Designing a minibinder against a SiaC family protein

The target is a SiaC family regulatory phosphoprotein domain-containing protein from a Bacteroidales bacterium.

Target sequence: MEPLVFEATSHLPEIVFNPDGRLKMEGRCIPEDVFKLFNPMIEYVRELHAANVTFDVNLEYFNTATSKKLMELFKTIDANNKVGSILINWHFEEGDEDSIDMAEIYEESLLRSEFRYHEYAEA

Starting design: MIELKFRGRRIVIVLREREGEVDIEYMLFITSRGRLYYVFNMEVGGKFDFYFHRIDIDPKGLSEEELKKILKKLREEFDEEVEEFLRKLEERR

Predicted complex (target, then binder):
């Protein structure tokens, strides 16, 4: 199983998904085609076999379509019985109440995924 | 059936229903910062859809019974989104 890697653009995040369970999504997420971006990630995590998943999510901005697909991605990881533990590291800018509210909604909608919240300073 | 869950300052009220083969979960969610959201999702055959709406009501001081009434009202208010999902599933046939 090879790593899944997408380079960041001004509208798309950097994606690094490793077969050992280390996952990262970082940047801005305003895709023209949300399915084209998310479908490869969802398929990757559906087939993932790892003792521990650690998913670092640091999205400066994302639209409503992204927020729905991100829920699907999280649920796919949460339901994968080939994965032992699941930790979502949610990174957010100080004062961004909408971001942390959204992360809390995700966490309470999942069965066994643990969230940790990492505040960083305003630029 | 309506369940109430607490996690620290978070409060989640969940109503679960089944429409044909579709499982529907309606949630009224108060975040740790005290902001109120109406959330619902629908699942059938491993497929799902997910909706959320910020609700401009201050939940501070509302009783469990008042929150349950709000959930039921919102369920009726947003019934068209659920009906549209069900309609699209039938059109796949």
């Amino acid at each position: 199983m090879e790593p899944l890697v997408f380079e960041a653009t001004s509208h798309l995040p950097e994606i690094v998904f490793n077969p050992d369970g280390r996952l990262k999504m970082e940047g801005r997420c305003i895709p023209e085609d949300v399915f084209k971006l998310f479908n490869p990630m969802i398929e990757y995590v559906r087939e993932l076999h790892a003792a521990n998943v650690t998913f670092d999510v640091n999205l400066e901005y994302f639209n409503t379509a992204t927020s729905k697909k991100l829920m699907e991605l999280f649920k796919t990881i949460d339901a994968n019985n080939k994965v032992g533990s699941i930790l979502i590291n949610w990174h957010f800018e100080e004062g961004d109440e909408d971001s942390i509210d959204m992360a809390e909604i995700y966490e309470e909608s999942l069965l066994r995924s643990e969230f940790r919240y990492h505040e960083y300073a305003e630029a | 059936m309506i369940e109430l869950k607490f996690r620290g300052r978070r409060i989640v009220i969940v109503l679960r229903e089944r429409e044909g083969e579709v499982d529907i979960e309606y949630m009224l969610f108060i975040t740790s910062r005290g902001r109120l959201y109406y959330v619902f999702n629908m699942e059938v055959g491993g497929k799902f859809d997910f909706y959320f709406h910020r609700i401009d009501i201050d939940p501070k001081g509302l009783s469990e019974e008042e929150l349950k009434k709000i959930l039921k009202k919102l369920r009726e208010e947003f019934d068209e989104e659920v009906e549209e999902f069900l309609r699209k599933l039938e059109e796949r046939r």

The 93-residue binder lays its strands across a largely helical face of the target. Binder R7, R10, R33 and R35 form salt bridges along an acidic stretch from target E97 to E108. Binder F29, Y37 and V39 rest against target I105, while binder F48, F50 and F52 cover a patch around target M71 and M102.

All structures and binding effects here, however plausible, are computed predictions rather than measurements. Every swap is in the binder, and each mutant is built from and compared with the incumbent, the best design so far.

1. Problem: What does K5→R/F78→Y, in the first strand and the helix, do to the starting design? Solution: Predicted binding is weaker. R5 only grazes target E108, and position 78 stays off the target. Binder R7 loses its packing against target E108, and binder F50 against target M102. These losses may matter, but neither swap can be singled out.

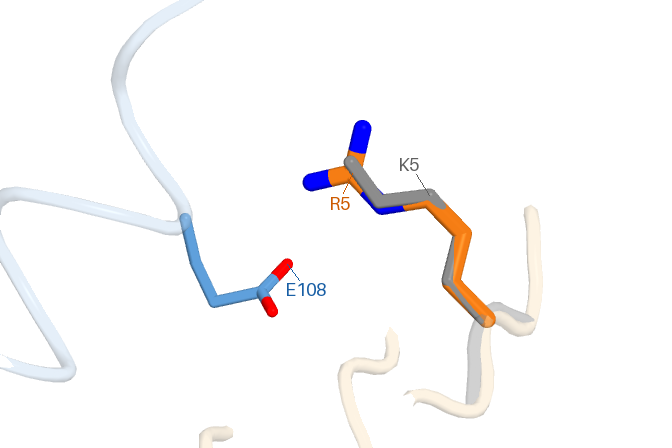
K5→R beside target E108, with the old side chain gray, the new one orange and target residues blue. Throughout, dashed lines are the polar contacts of just the one model drawn; some don't hold up in repeat predictions, and the text doesn't count them.

2. Problem: How does F29→K/F48→Y/F52→L, in the third and fifth strands, fare? Solution: It brings a large predicted loss. F29 lay against target E104, I105 and E108; lysine keeps I105, forms a salt bridge with E108 and hydrogen-bonds to S109. Y48 lets go of target E72, and L52 trades target S67 for I105. Binder R7 and R10 lose salt bridges, so the new charge pair may come at the expense of existing ones.

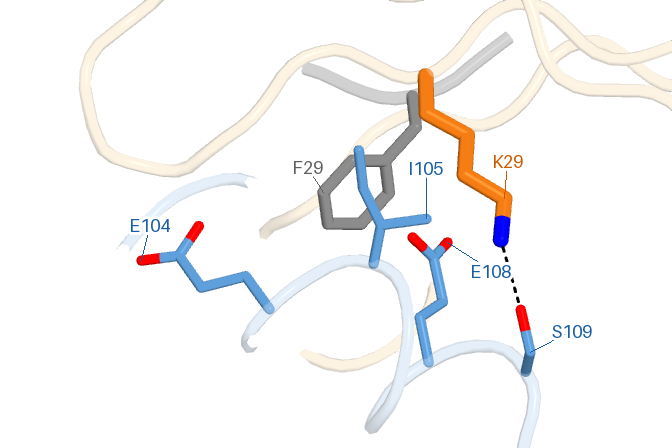
F29→K with target E104, I105, E108 and S109.

3. Problem: What follows from E21→G/F52→V, in a loop and the fifth strand? Solution: Predicted affinity is about the same, and the starting design remains the incumbent. Position 21 is off the interface. V52 keeps target M102 and exchanges S67 for I105, while binder E43 gains a salt bridge to target K75. An aromatic ring seems dispensable at 52.

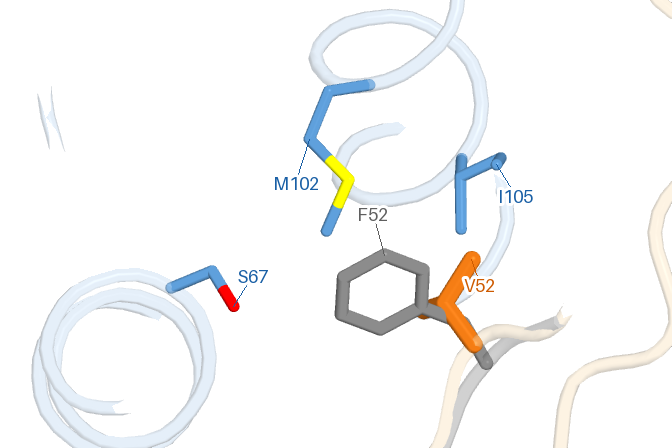
F52→V with target S67, M102 and I105.

4. Problem: How does N41→V/F48→T/F50→M, in the fourth and fifth strands, compare? Solution: This mutant is predicted to bind better and becomes the incumbent. V41 brushes target K75, and T48 keeps target E72 and K75 but leaves M71. M50 holds target M71 and reaches Y106 in place of M102 and I105. Binder E43 pairs with target K75, though binder R33 loses its bridge to target E97. Slimmer side chains may fit this patch better than rings, but the credit belongs to the set.

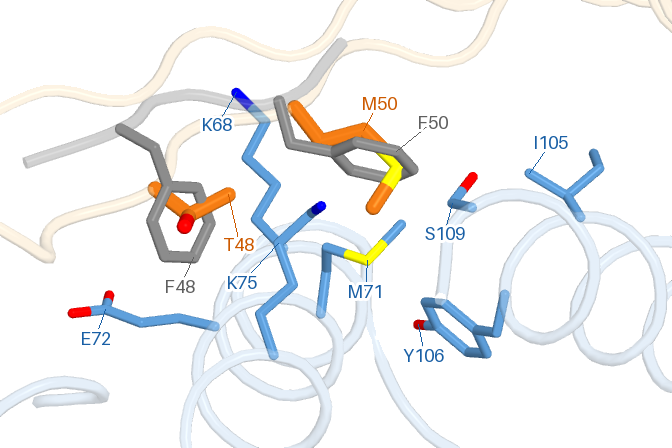
F48→T and F50→M with target M71, E72, K75, I105 and Y106.

5. Problem: What happens with K5→P/V39→K, in the first and fourth strands? Solution: Predicted binding is much weaker, and the model cannot place the binder reliably. K5 only skimmed target E108, whereas V39 sat against I105. Proline removes a backbone hydrogen-bond donor from a strand, and lysine puts charge at a hydrophobic contact. Either could be responsible.

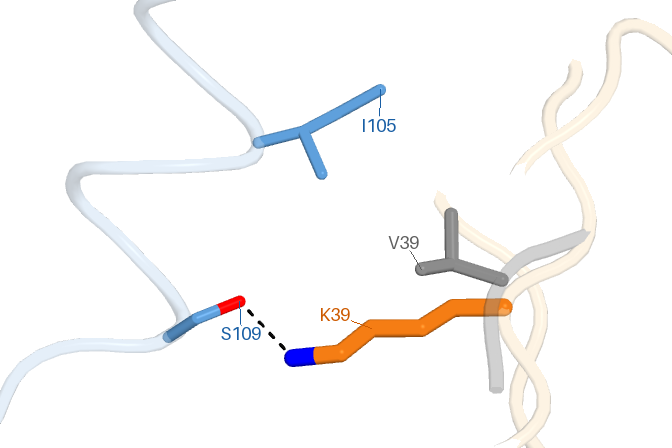
V39→K with target I105 and S109.

6. Problem: What is the effect of K5→R/F6→R, side by side in the first strand? Solution: Predicted affinity is higher, and both swaps are carried forward. R5 hydrogen-bonds to the backbone of target E108, which lysine merely approached. R6 makes no lasting contact, though its charge may suit this acidic face. Binder R33 regains its bridge to target E97, and binder F52 reaches target T64. K5→R also appeared in mutant 1, so its value may depend on the accompanying swaps.

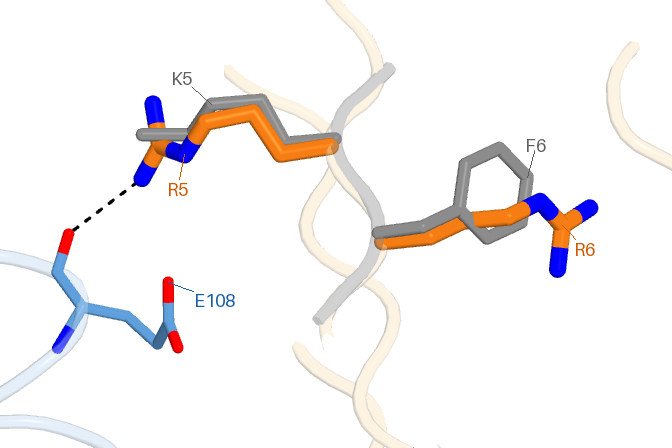
K5→R and F6→R near target E108.

7. Problem: What comes of R35→L/Y37→L in the fourth strand? Solution: The predicted loss is large, with no dependable bound arrangement. In the incumbent, R35 bridges to target E97, D98 and D101, while Y37 hydrogen-bonds to D101 and leans on I105. Leucine can make none of those polar bonds, which probably leaves the carboxylates without partners.

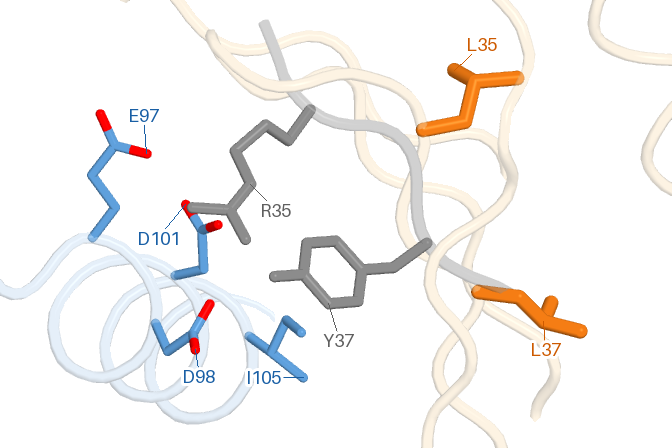
R35→L and Y37→L, laid onto the incumbent's pose, with target E97, D98, D101 and I105.

8. Problem: And R35→Y/Y37→K at the same positions? Solution: This mutant is predicted to bind far worse. Y35 hydrogen-bonds to target D101 and K37 forms a salt bridge with it, but their predecessors' links to E97, D98 and I105 disappear. Binder T31 also loses its hydrogen bond to target D101. Together with mutant 7, this suggests that the placement and reach of the original pair matter, beyond simple polarity.

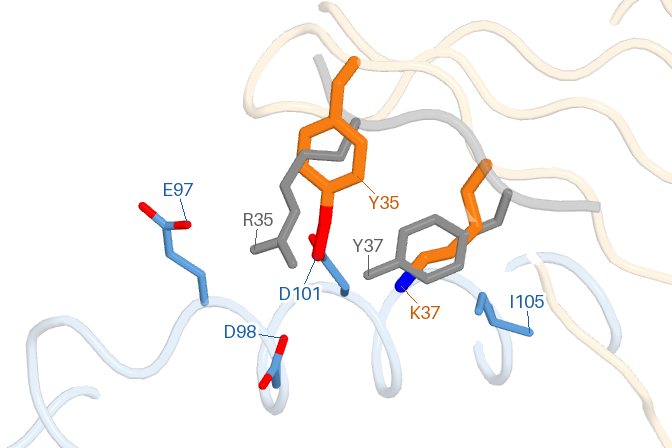
R35→Y and Y37→K with target E97, D98, D101 and I105.

9. Problem: How does R7→Q/R10→I, in the first two strands, change things? Solution: Predicted affinity is lower. Q7 gives up the salt bridges to target E107 and E108. I10 still lies against target E104 and E108, but loses arginine's salt bridges and its hydrogen bond to Y117. Packing alone appears a poor substitute for positive charge among these glutamates.

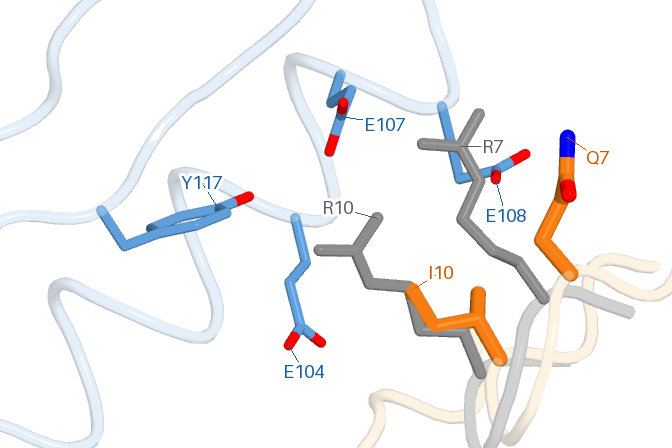
R7→Q and R10→I with target E104, E107, E108 and Y117.

10. Problem: What does F29→V/Y51→F, in the third and fifth strands, bring? Solution: It gives a predicted gain and becomes the incumbent. V29 keeps target I105 and releases E108, while position 51 stays clear of the target. Binder E25 gains a hydrogen bond to target S109 and binder M50 settles against target Y106, although binder R33 loses its bridge to target E97. Valine suits a strand and, unlike the lysine of mutant 2, keeps this site nonpolar. It may allow a closer fit, but it is not tested alone.

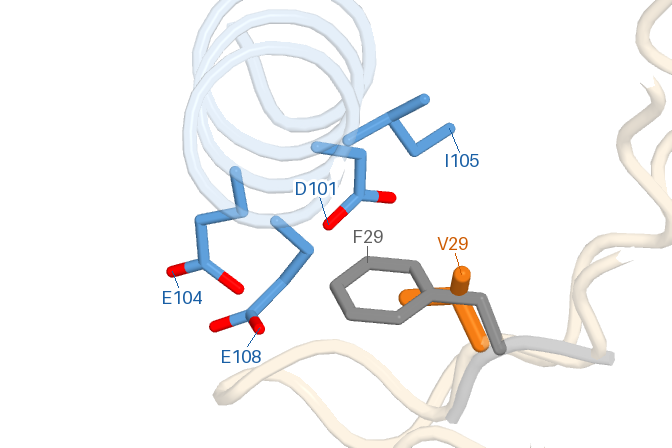
F29→V with target D101, E104, I105 and E108.

11. Problem: How does V12→E/E43→K, in the second and fourth strands, perform? Solution: Predicted binding is far weaker. E12 still meets target E108, but now sets one negative charge against another. K43 loses the packing and salt bridge that glutamate had with target K75. Binder R5 and R10 also lose polar links to the target. Both swaps plausibly work against the local charge pattern.

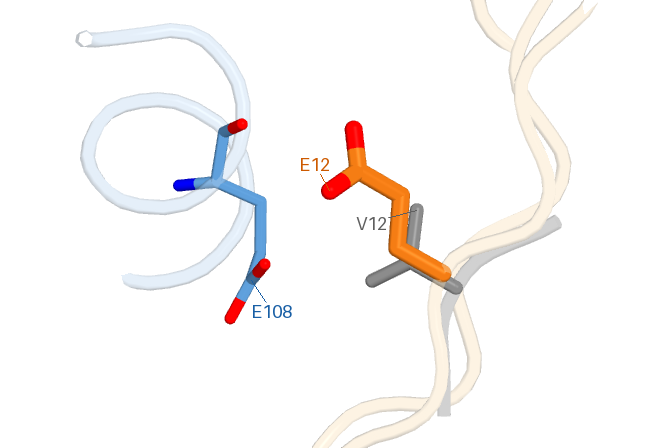
V12→E beside target E108.

12. Problem: What results from R10→G/M50→F/R92→N, spread over two strands and the helix? Solution: The mutant is predicted to bind worse. G10 offers a backbone hydrogen bond to target E108 in place of arginine's bridges to E104, E107 and E108. F50 adds target K68 to M71 and Y106, and N92 drops a faint contact with target F35. As in mutant 9, losing R10 is a likely contributor.

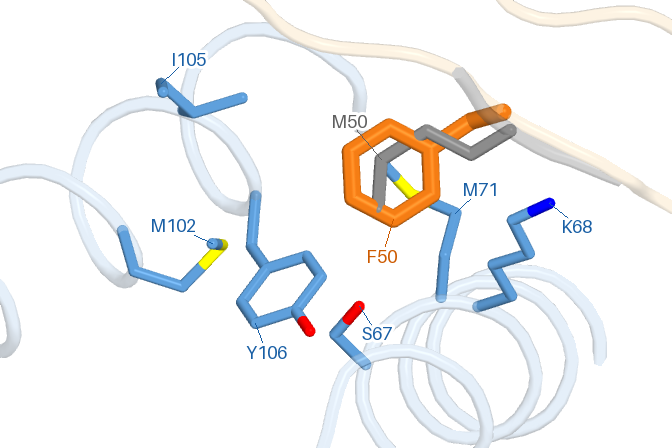
M50→F with target K68, M71, M102 and Y106.

13. Problem: What about R16→K/Y26→F, in the second and third strands? Solution: Predicted affinity is essentially unchanged, so the incumbent stays. Neither position engages the target before or after, and both swaps are chemically mild.

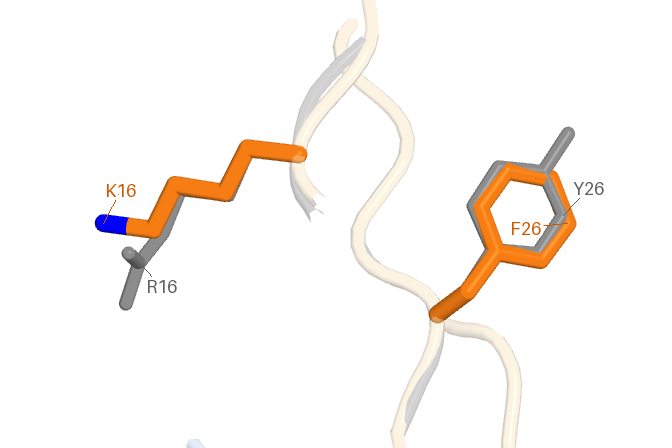
R16→K and Y26→F, with no target residue close enough to draw.

14. Problem: How does Y26→F/R54→P, in the third and fifth strands, turn out? Solution: Predicted binding is about level, and neither swap is kept. Both positions lie off the interface. Proline at 54 seems tolerated, as does a new approach between like charges, binder K88 and target K68.

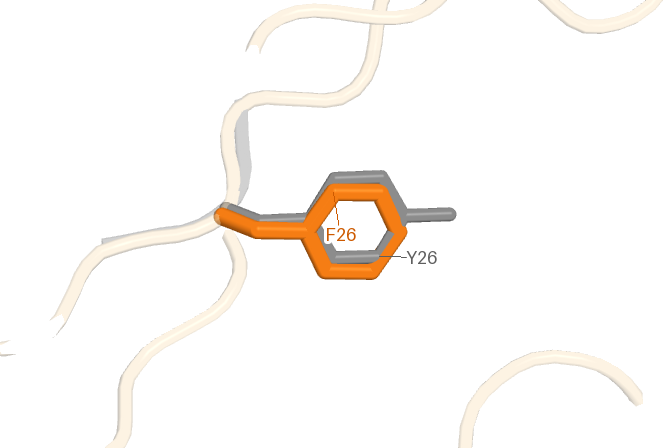
Y26→F, with no target residue near enough to show.

15. Problem: What does V12→S/E25→H/M50→F do across the sheet? Solution: The result is a predicted loss. S12 adds a hydrogen bond to target E108, but H25 loses the one to S109. F50 spreads onto target S67, K68 and M102, while binder F52 loses target T64 and S67. The ring may crowd its neighbor; both mutants that restore it lose ground, though always alongside other swaps.

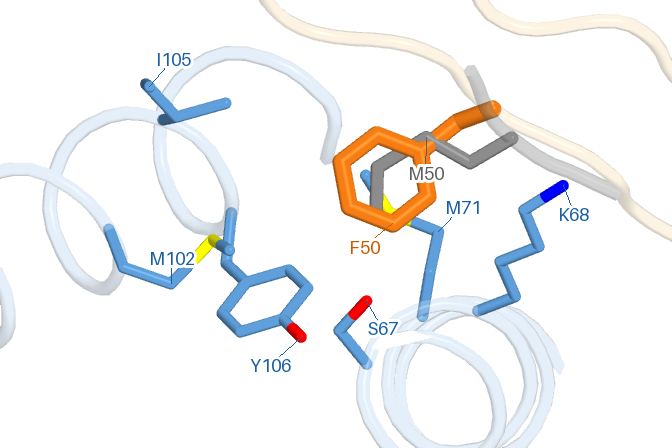
M50→F with target S67, K68, M71, M102 and Y106.

16. Problem: What is the outcome of R5→E/V39→A, in the first and fourth strands? Solution: Predicted affinity is much lower. R5 had a salt bridge and a backbone hydrogen bond with target E108; E5 instead brings a like charge close. A39 scarcely reaches target I105, and binder R7 loses its hold on target E107. Repulsion and lost packing may both contribute, and mutant 5 also suffers with these positions changed.

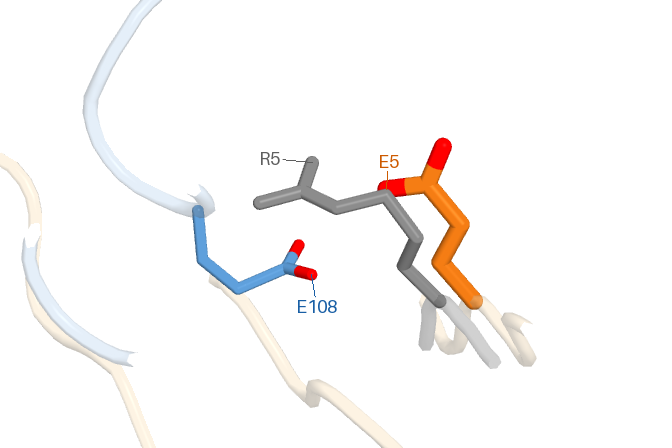
R5→E beside target E108.

The best design overall is mutant 10, which carries K5→R/F6→R/F29→V/N41→V/F48→T/F50→M/Y51→F. It is predicted to bind far better than the starting design, with a confidently modelled interface.

Final design: MIELRRRGRRIVIVLREREGEVDIEYMLVITSRGRLYYVFVMEVGGKTDMFFHRIDIDPKGLSEEELKKILKKLREEFDEEVEEFLRKLEERR

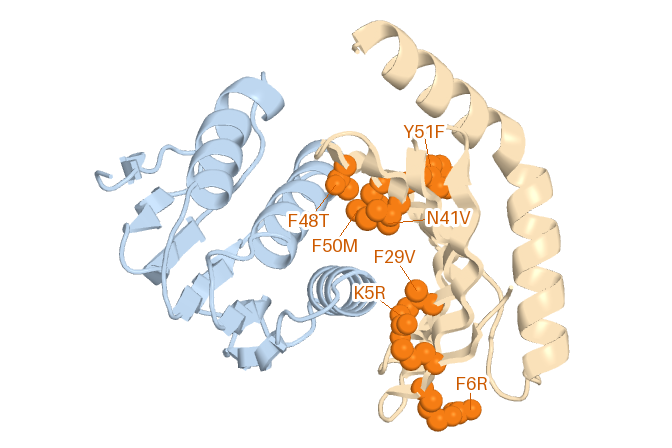
The final complex, with the target pale blue, the binder pale orange and side chains that differ from the start as orange spheres.

What does this target want? Because the swaps come in groups, each preference is an inference. The predictions favor arginines at binder 5, 7 and 10, facing target E104, E107 and E108, with an uncharged valine at binder 12. They also favor binder R35 over target E97, D98 and D101, with binder Y37 hydrogen-bonding to D101 while covering I105.

Around target I105, compact hydrophobic side chains do well: valines at binder 29 and 39. Near target M71, E72 and Y106, the favored combination is threonine at binder 48 and methionine at 50, while 52 appears to accept phenylalanine or valine. Binder E43 complements target K75, and binder E25 partners target S109.

The predictions argue against putting acids beside target E108, stripping the arginines, placing lysine against target I105, shrinking binder V39 or reversing the charge at binder 43. An added contact seems worthwhile only when the surrounding ones survive.